Nanobody swaps against the PH domain of PLEKHO1

The target is the pleckstrin homology (PH) domain of bovine Pleckstrin homology domain-containing family O member 1. PH domains are small folds, many of which bind phosphoinositide lipids in membranes. The binder is a nanobody, a single antibody domain that reaches its target mainly through three loops, CDR1, CDR2 and CDR3. Every structure and every outcome below is computed; nothing here has been measured at the bench.

Both chains are numbered sequentially from the first residue shown, so the nanobody numbers do not follow an antibody scheme.

Target sequence: PPEKVGWVRKFCGKGIFREIWKNRYVVLKGDQLYISEKEVKDEKNIQEVFDLSDYEKCEELRKSKSRSKKNHSKFTLAHSKQPGNTAPNLIFLAVSPEEKESWINALNSAIT

Starting nanobody: EVQLVESGGGLVQAGGSLRLSCVASGITSGFDSAAWYRQPPGNERDWVATIYRGSINYADSVKGRFTVSRDNAKNTLYLQMNSLEPEDTATYYCWDINNKIWGQGTLVTVSS

Predicted complex (target, then binder):
């Protein structure tokens, strides 16, 4: 059984007029993070796989709060600075600030 | 040392087809789990398809048009792309999940 699952929005780049955020189902299980377009119940439906050993921390945006309210639900899984690490930083919007804190705690616990 | 080299990209008209190859070297066990990603001009890498322990899954945007296959004897992963659209224009990368290695990418340009 996974440690935490849930829906978030994931930053996927900039479009012509605005940032692109897509709904993603996220599963934290052991030291692996699975990200998918649909709810994933078993191994046959795995889409994206990330290894938390490639990441050093999960943190909220700590810049000025003069930005939009979505910054209160934004969190980043930051890749480690090890030589050869090509894992991307992952940027998410949680469904609420409370869920953001829950994800940050779960991911940081899994990294240690 | 493990290396991945993509090939098969080029310029194609909308509605056309291309087959991409990703050849792995320095691996004796073959591709067990791998993925195709694409990076549209000016945007982040976006997931396309994954083969994970024998199961193949596709992004909704390419399902029915793209097919992943592999030839373990040649350590080669393929992406057959049919019914190409201008929105498919991107640099395509293969990703070896187990070895955590990206290829250099191959450019696909789909013109209208």
């Amino acid at each position: 059984p996974p440690e935490k699952v849930g829906w978030v929005r994931k930053f996927c780049g900039k479009g012509i007029f605005r940032e692109i955020w897509k709904n993603r189902y996220v599963v934290l299980k052991g030291d692996q993070l699975y990200i998918s377009e649909k709810e994933v119940k078993d191994e046959k439906n795995i889409q994206e796989v990330f290894d938390l050993s490639d990441y050093e921390k999960c943190e909220e945006l700590r810049k000025s709060k003069s930005r939009s309210k979505k910054n209160h639900s934004k969190f980043t899984l930051a890749h480690s600075k090890q030589p050869g690490n090509t894992a991307p930083n992952l940027i998410f919007l949680a469904v609420s600030p409370e869920e953001k804190e829950s994800w940050i705690n779960a991911l940081n616990s899994a990294i240690t | 040392e493990v290396q991945l080299v993509e090939s098969g990209g080029g310029l194609v008209q909308a509605g056309g087809s291309l087959r991409l190859s990703c050849v792995a070297s320095g691996i004796t066990s073959g591709f067990d789990s791998a993925a195709w990603y694409r990076q549209p001009p000016g945007n982040e890498r976006d997931w396309v398809a994954t083969i994970y322990r024998g199961s193949i899954n596709y992004a909704d945007s390419v399902k029915g048009r793209f097919t992943v296959s592999r030839d373990n004897a040649k350590n080669t992963l393929y992406l057959q792309m049919n019914s190409l659209e201008p929105e498919d224009t991107a640099t395509y990368y293969c990703w070896d999940i187990n070895n955590k290695i990206w290829g250099q990418g191959t450019l696909v340009t789909v013109s209208s």

The site on the target is a strand, Glu48 to Asp51, with the loop leading into it, Glu43 to Gln47. Around these lie Phe11, Gly13 and Lys14, the loop residues Glu37 and Lys38, the helical pair Ser53 and Asp54, and Thr86. The surface mixes charged side chains, exposed backbone and a few greasy patches, chiefly Ile46 and Val49.

In the starting model, CDR2 covers the 43 to 47 loop. Binder Tyr52 lies against target Ile46 and Val49, binder Arg53 forms a salt bridge with target Glu43, and the side chain of binder Asn57 hydrogen-bonds to the backbone of target Lys44 and Ile46. In CDR3, binder Lys100 forms salt bridges with target Asp51 and Asp54. Each round below changes the running best, which at this point is the starting nanobody.

This round pairs p.Ser33Phe in CDR1 with p.Tyr58Leu in CDR2. The double swap scores above the running best and is carried forward. Ser33 has no steady contact with the target, whereas Phe33 rests against target Ile46 and Val49. Tyr58 only grazes target Glu37 and Gln47, and Leu58 keeps just the light touch on Glu37. A plausible reason for the gain is that a large aromatic side chain now covers a greasy patch, though the two swaps are not separated.

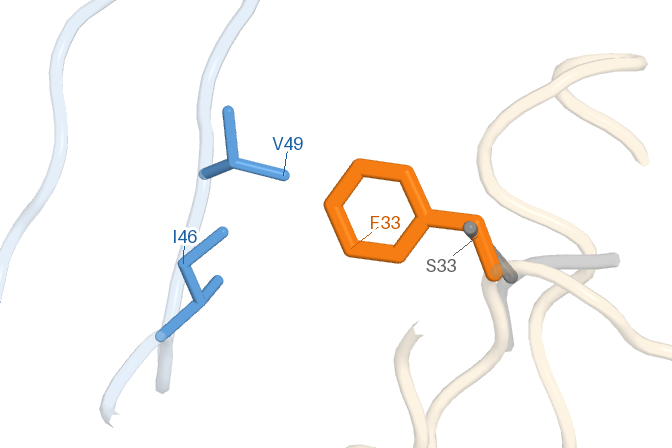
p.Ser33Phe in close-up, with the old side chain in gray, the new one in orange and target residues Ile46 and Val49 in blue. Only one of the repeated predictions is pictured each time, with dashes for its possible hydrogen bonds; the text counts only contacts that most of the models share.

The next round combines p.Phe33Leu, p.Thr50Ile and p.Ala59Thr, one swap in CDR1 and two in CDR2. It scores far below the running best, which stays as it is. Before the change, Phe33 covers target Ile46 and Val49, the side chain of Thr50 hydrogen-bonds to the backbone of target Gln47, and Ala59 grazes Glu37. The model no longer places the binder with confidence, so the new contacts cannot be read. Isoleucine has no hydroxyl to replace the Thr50 bond, which may contribute, but the three swaps cannot be told apart.

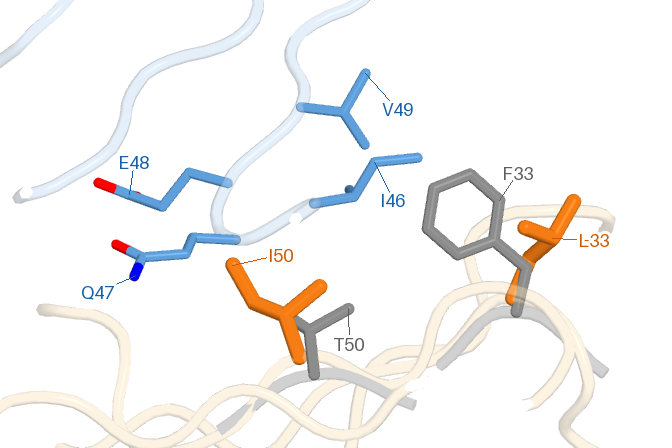
p.Thr50Ile and p.Phe33Leu, laid onto the earlier design's pose, with target residues Ile46, Gln47, Glu48 and Val49.

Now a single swap in CDR2, p.Asn57Trp. It scores far below the running best and is not kept. Asn57 sits over the target loop, touching Asn45 and Ile46 while its side chain hydrogen-bonds to the backbone of Lys44 and Ile46. With tryptophan there, the predicted placement becomes uncertain. The likely cause is the loss of the small polar amide that serves those backbone bonds.

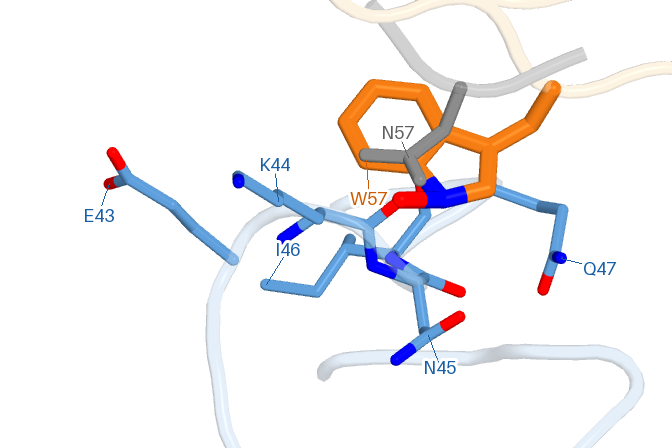
p.Asn57Trp in close-up, with target residues Glu43, Lys44, Asn45, Ile46 and Gln47.

This round brings together p.Tyr52Ile, p.Leu58Glu and p.Ile97Val, the first two in CDR2 and the third in CDR3. The triple swap scores far below the running best, which is unchanged. Ile52 still touches target Glu43 and Ile46, as Tyr52 does. Glu58 loses the faint contact with Glu37, and Val97 makes a weaker contact with Val49 than Ile97. Elsewhere, binder Phe33 no longer reaches Ile46 and binder Asp60 no longer packs against Glu37, while binder Trp47 gains a hydrogen bond to the backbone of Gln47. Several small losses fit the direction of the result, but they do not show which swap matters most.

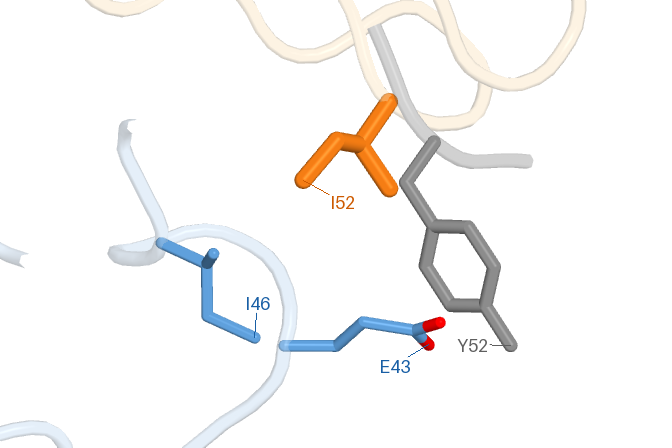
p.Tyr52Ile in close-up, with target residues Glu43 and Ile46.

Position 52 is then changed alone, with p.Tyr52Leu. This scores far below the running best, which stands. Tyr52 lies across target Glu43 and Ile46; with leucine the model gives no dependable placement, so no replacement contacts can be described. Leucine is greasy but lacks the aromatic ring and hydroxyl of tyrosine, and that loss probably counts here.

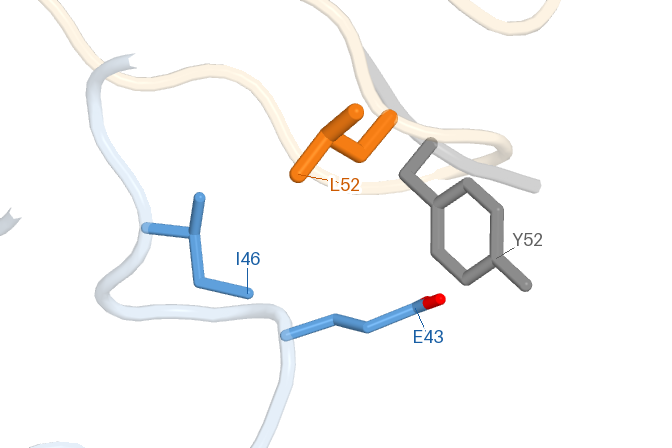
p.Tyr52Leu in close-up, with target residues Glu43 and Ile46.

The following round is p.Asn57Asp, a swap between side chains of nearly equal size. It scores far below the running best and is dropped. The hydrogen bonds from Asn57 to the backbone of target Lys44 and Ile46 disappear, along with its packing on Asn45 and Ile46. Asp57 instead bonds to and packs on Gln47, and binder Trp47 gains a bond to the backbone of Gln47. Aspartate has a negative charge in place of the amide, which probably explains why similar size is not enough.

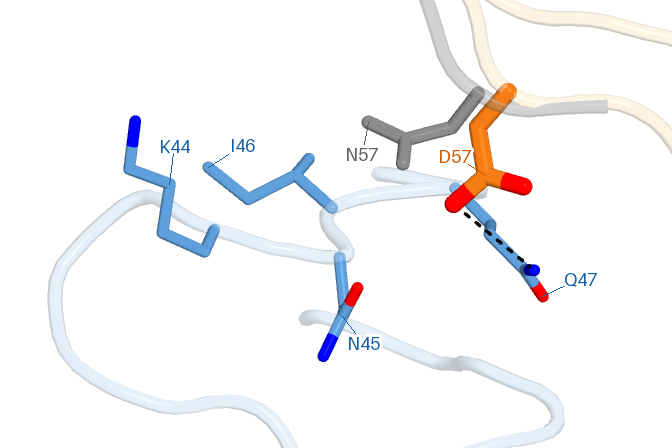
p.Asn57Asp in close-up, with target residues Lys44, Asn45, Ile46 and Gln47.

Attention returns to CDR2 position 52 with p.Tyr52Val. The swap scores far below the running best, so tyrosine stays. Val52 still meets target Glu43 but loses Ile46, and binder Phe33 also lets go of Ile46. Two contacts appear on Gln47: a backbone-directed hydrogen bond from binder Trp47 and packing from binder Asn57. Valine is smaller than tyrosine and has no ring, which likely leaves Ile46 less well covered.

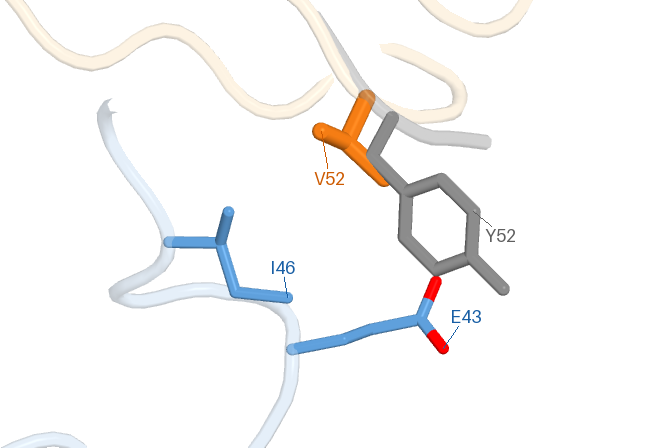
p.Tyr52Val in close-up, with target residues Glu43 and Ile46.

Two neighbours in CDR2 change together here, p.Tyr52Leu and p.Arg53Pro. The pair scores far below the running best, which is kept. Tyr52 covers Glu43 and Ile46 on the target, and Arg53 forms a salt bridge with Glu43. The altered binder has no settled position in the model. Proline carries no charge and cannot form that salt bridge, but p.Tyr52Leu alone already scores far below, so this round does not reveal the separate cost of losing Arg53.

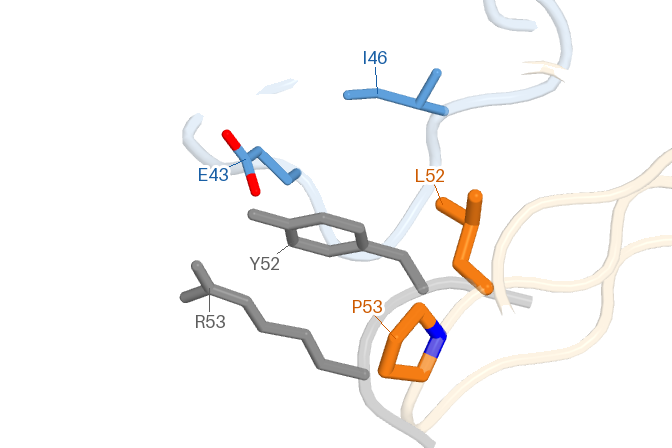
p.Tyr52Leu and p.Arg53Pro in close-up, with target residues Glu43 and Ile46.

One swap in CDR2 and one in CDR3 make up this round: p.Ser55Gln and p.Lys100Tyr. Together they score far below the running best, and neither is adopted. Ser55 rests on target Lys44. Lys100 has the larger role, with salt bridges to Asp51 and Asp54 and a hydrogen bond to Ser53. The new complex is not modelled with confidence. Tyrosine lacks the positive charge that pairs with the two aspartates, a likely reason for the fall, although the glutamine swap may share in it.

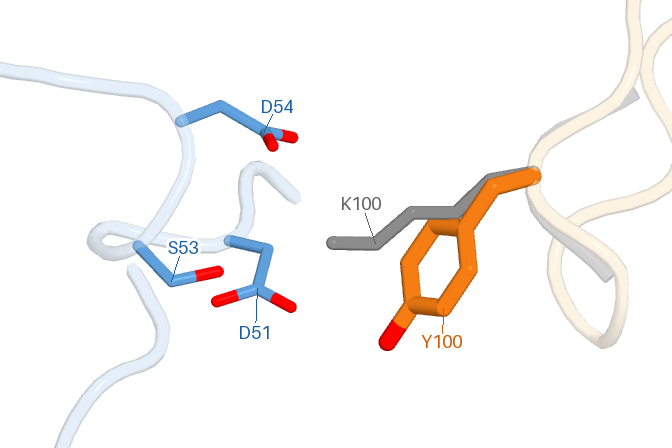
p.Lys100Tyr, laid onto the earlier design's pose, with target residues Asp51, Ser53 and Asp54.

Next comes p.Tyr52Gln, alone. It scores far below the running best, and Tyr52 remains. The tyrosine's contacts with target Glu43 and Ile46 have no readable successor, because the predicted pose is unreliable. Glutamine is polar but has no aromatic ring, so it probably makes a poor cover for Ile46.

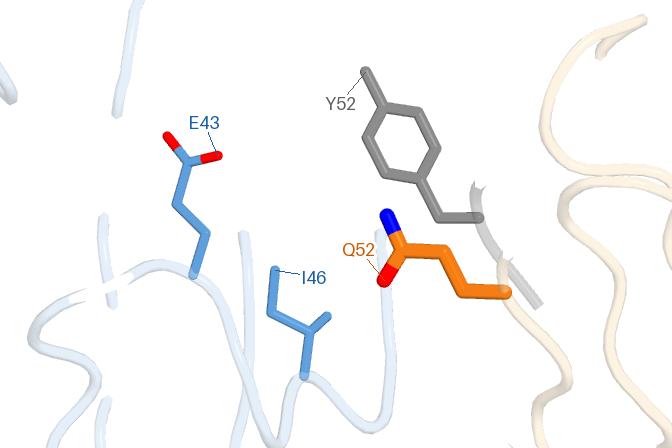
p.Tyr52Gln in close-up, with target residues Glu43 and Ile46.

This round joins p.Ser55Thr to p.Leu58Tyr, both in CDR2. The result scores below the running best, by a plain margin, and is set aside. Thr55 has only a light touch on target Lys44, where Ser55 packs more fully. Tyr58 grazes Glu37 much as Leu58 does. The weaker contact with Lys44 agrees with the outcome, but the contacts do not settle how the loss divides between the two swaps.

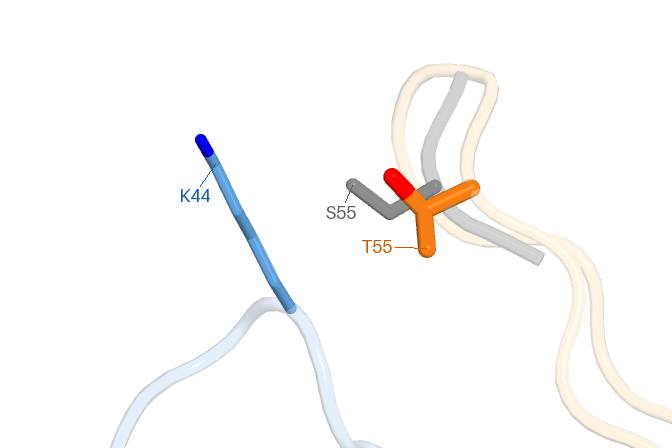
p.Ser55Thr in close-up, with target residue Lys44.

Two more CDR2 positions change at once, with p.Asn57Ile and p.Leu58Lys. The double swap scores far below the running best, which holds. Asn57 supplies the hydrogen bonds to the backbone of target Lys44 and Ile46, while Leu58 merely brushes Glu37. No trustworthy pose emerges for the variant. Isoleucine cannot make the side-chain hydrogen bonds of asparagine, which is probably part of the cost; the share due to Lys58 is unknown.

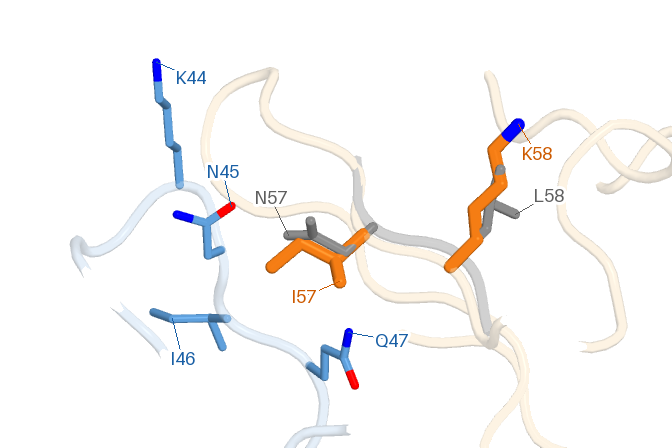
p.Asn57Ile and p.Leu58Lys, laid onto the earlier design's pose, with target residues Lys44, Asn45, Ile46 and Gln47.

A swap in each loop follows: p.Phe33Asn in CDR1, p.Ile56Leu in CDR2 and p.Asn98Ser in CDR3. The combination scores far below the running best and goes no further. Phe33 gives up its packing on target Ile46 and Val49, and Asn33 finds no steady contact. Positions 56 and 98 have none before or after. Binder Tyr52 also leaves Glu43, while binder Asn43, Glu44 and Trp47 gain contacts with Lys14, Gly13 and the Gln47 backbone. Replacing a greasy ring with a small polar group is the likeliest source of harm, though the other swaps are not excluded.

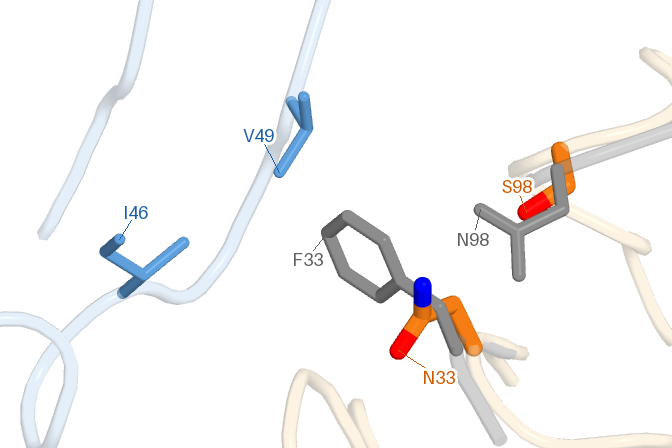
p.Phe33Asn and p.Asn98Ser in close-up, with target residues Ile46 and Val49.

This round takes p.Phe33Leu, p.Tyr52Phe and p.Asn57Asp together. It scores far below the running best, so all three original residues stay. They are the ones that cover Ile46 and Val49, cover Glu43 and Ile46, and bond to the loop backbone, respectively. The model offers no firm pose for the variant. Since p.Asn57Asp alone scores far below, it may account for much of the fall; whether phenylalanine could serve at position 52 remains open.

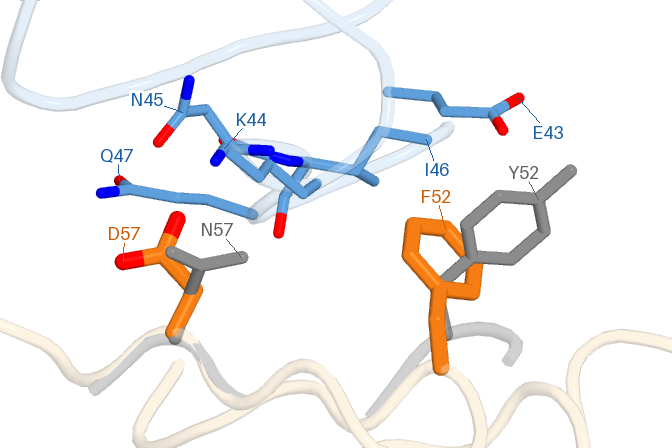
p.Asn57Asp and p.Tyr52Phe, laid onto the earlier design's pose, with target residues Glu43, Lys44, Asn45, Ile46 and Gln47.

In CDR3, p.Ile97Tyr is tried by itself. It scores above the running best and is carried forward. Ile97 packs on target Val49; Tyr97 keeps that contact and adds a side-chain hydrogen bond to the backbone of the same residue. Tyrosine offers both a ring and a hydroxyl, which probably suits a greasy residue on a strand with backbone to bond.

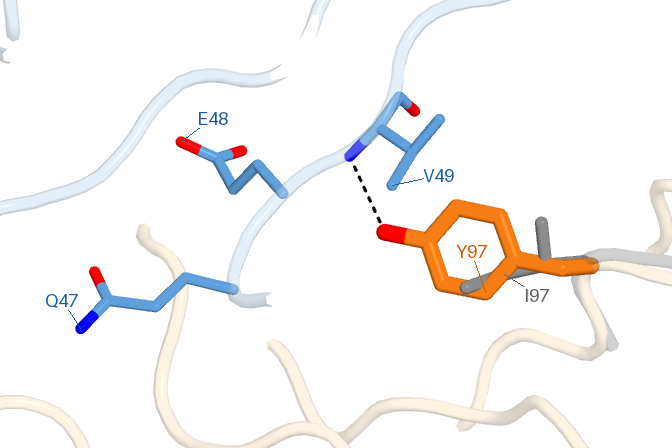
p.Ile97Tyr in close-up, with target residues Gln47, Glu48 and Val49.

With Tyr97 in place, the next round is p.Asp32Asn, p.Ser55Asp and p.Leu58Ile, one swap in CDR1 and two in CDR2. The trio scores above the running best and replaces it. Position 32 has no steady target contact either way, and Ile58 grazes Glu37 as Leu58 does. Asp55 still packs on target Lys44, now with a negative charge near a positive one, which may help. Binder Glu44 gains packing on Phe11 and Gly13, and binder Trp47 gains a hydrogen bond to the Gln47 backbone. The credit cannot be assigned to one swap.

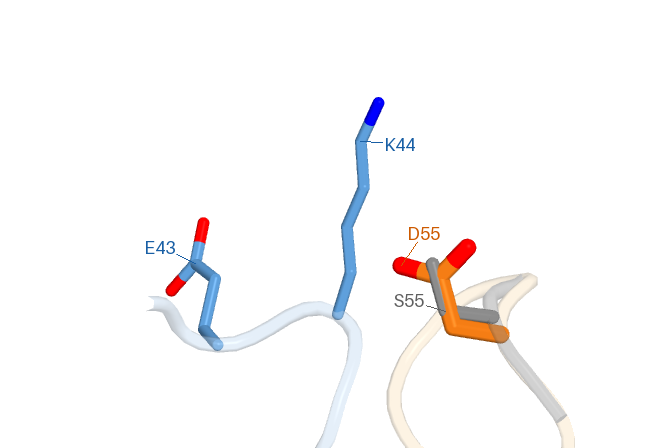
p.Ser55Asp in close-up, with target residues Glu43 and Lys44.

Here p.Thr50Lys in CDR2 is paired with p.Tyr97Leu in CDR3. The pair scores far below the running best, which remains in force. Thr50 and Tyr97 each use a side chain to bond the target's backbone, at Gln47 and Val49 respectively. The changed binder is not confidently placed. Leucine has no hydroxyl to keep the bond to Val49, a probable loss, but the effect of Lys50 is mixed in with it.

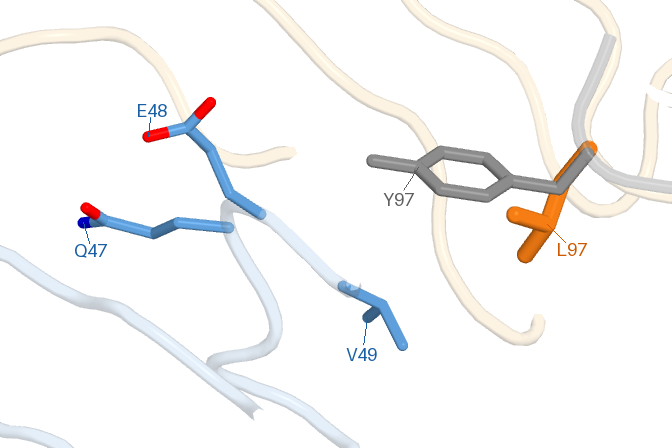
p.Tyr97Leu, laid onto the earlier design's pose, with target residues Gln47, Glu48 and Val49.

The round after that joins p.Ala59His in CDR2 with p.Lys100Asn in CDR3. It scores far below the running best and is rejected. Ala59 barely meets target Glu37, while Lys100 packs on Asp51 and forms salt bridges with Asp51 and Asp54. Again the predicted pose is too uncertain to read. Asparagine is polar but uncharged, so the salt bridges cannot survive, a likely reason for the drop; His59 may add to it.

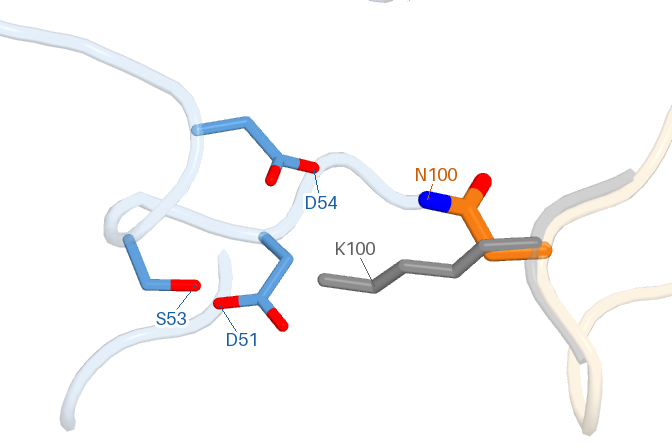
p.Lys100Asn, laid onto the earlier design's pose, with target residues Asp51, Ser53 and Asp54.

The rounds end here, and the overall best is the nanobody with Asn32, Phe33, Asp55, Ile58 and Tyr97. It scores far above the starting design, and its predicted interface is confident.

Final nanobody: EVQLVESGGGLVQAGGSLRLSCVASGITSGFNFAAWYRQPPGNERDWVATIYRGDINIADSVKGRFTVSRDNAKNTLYLQMNSLEPEDTATYYCWDYNNKIWGQGTLVTVSS

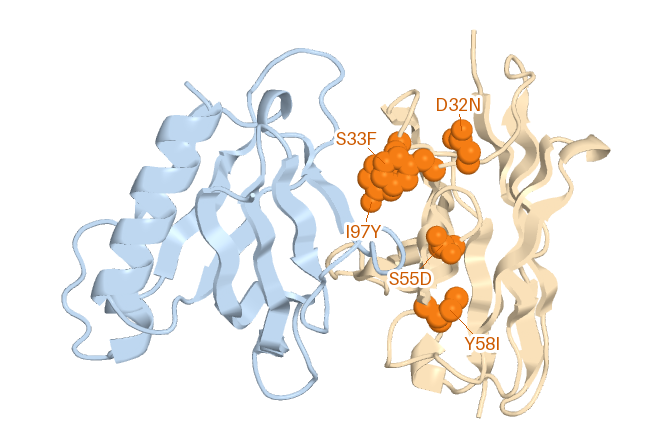
The whole final complex, with the target in pale blue, the binder in pale orange and the side chains that differ from the start as orange spheres.

What the predictions favor is a binder that fits the 43 to 49 stretch closely and anchors itself at the edges. Position 57 wants asparagine, whose side chain bonds to the backbone of Lys44 and Ile46; tryptophan and aspartate each score far below on their own, and isoleucine does so alongside another swap. Position 52 wants tyrosine over Glu43 and Ile46. Leucine, valine and glutamine all fail to replace it in the predictions, even though valine keeps part of the contact.

Position 97 favors tyrosine, which packs on Val49 and bonds to its backbone. Position 33 appears to favor phenylalanine against the greasy patch, and position 50 a threonine that bonds to the Gln47 backbone, but both lessons come only from combined swaps. Position 100 probably needs lysine to face Asp51 and Asp54, since both uncharged replacements score far below, each with a companion swap. At position 55, a small acidic side chain beside Lys44 looks promising, also without isolated proof. Position 58 touches the target only lightly, and its best choice is unresolved.

Other contacts are worth keeping as a precaution, though no round tests them alone: Arg53 with Glu43, Asp60 with Lys38, Tyr37 with Glu48 and Trp102 with Thr86. The main things to avoid are trading Asn57 for a bulky, greasy or charged residue, trading Tyr52 for a side chain without a ring, and removing the positive charge at position 100. A new contact is not enough by itself: the bond from Trp47 to the Gln47 backbone appears in rounds that score far below as well as in one that scores above.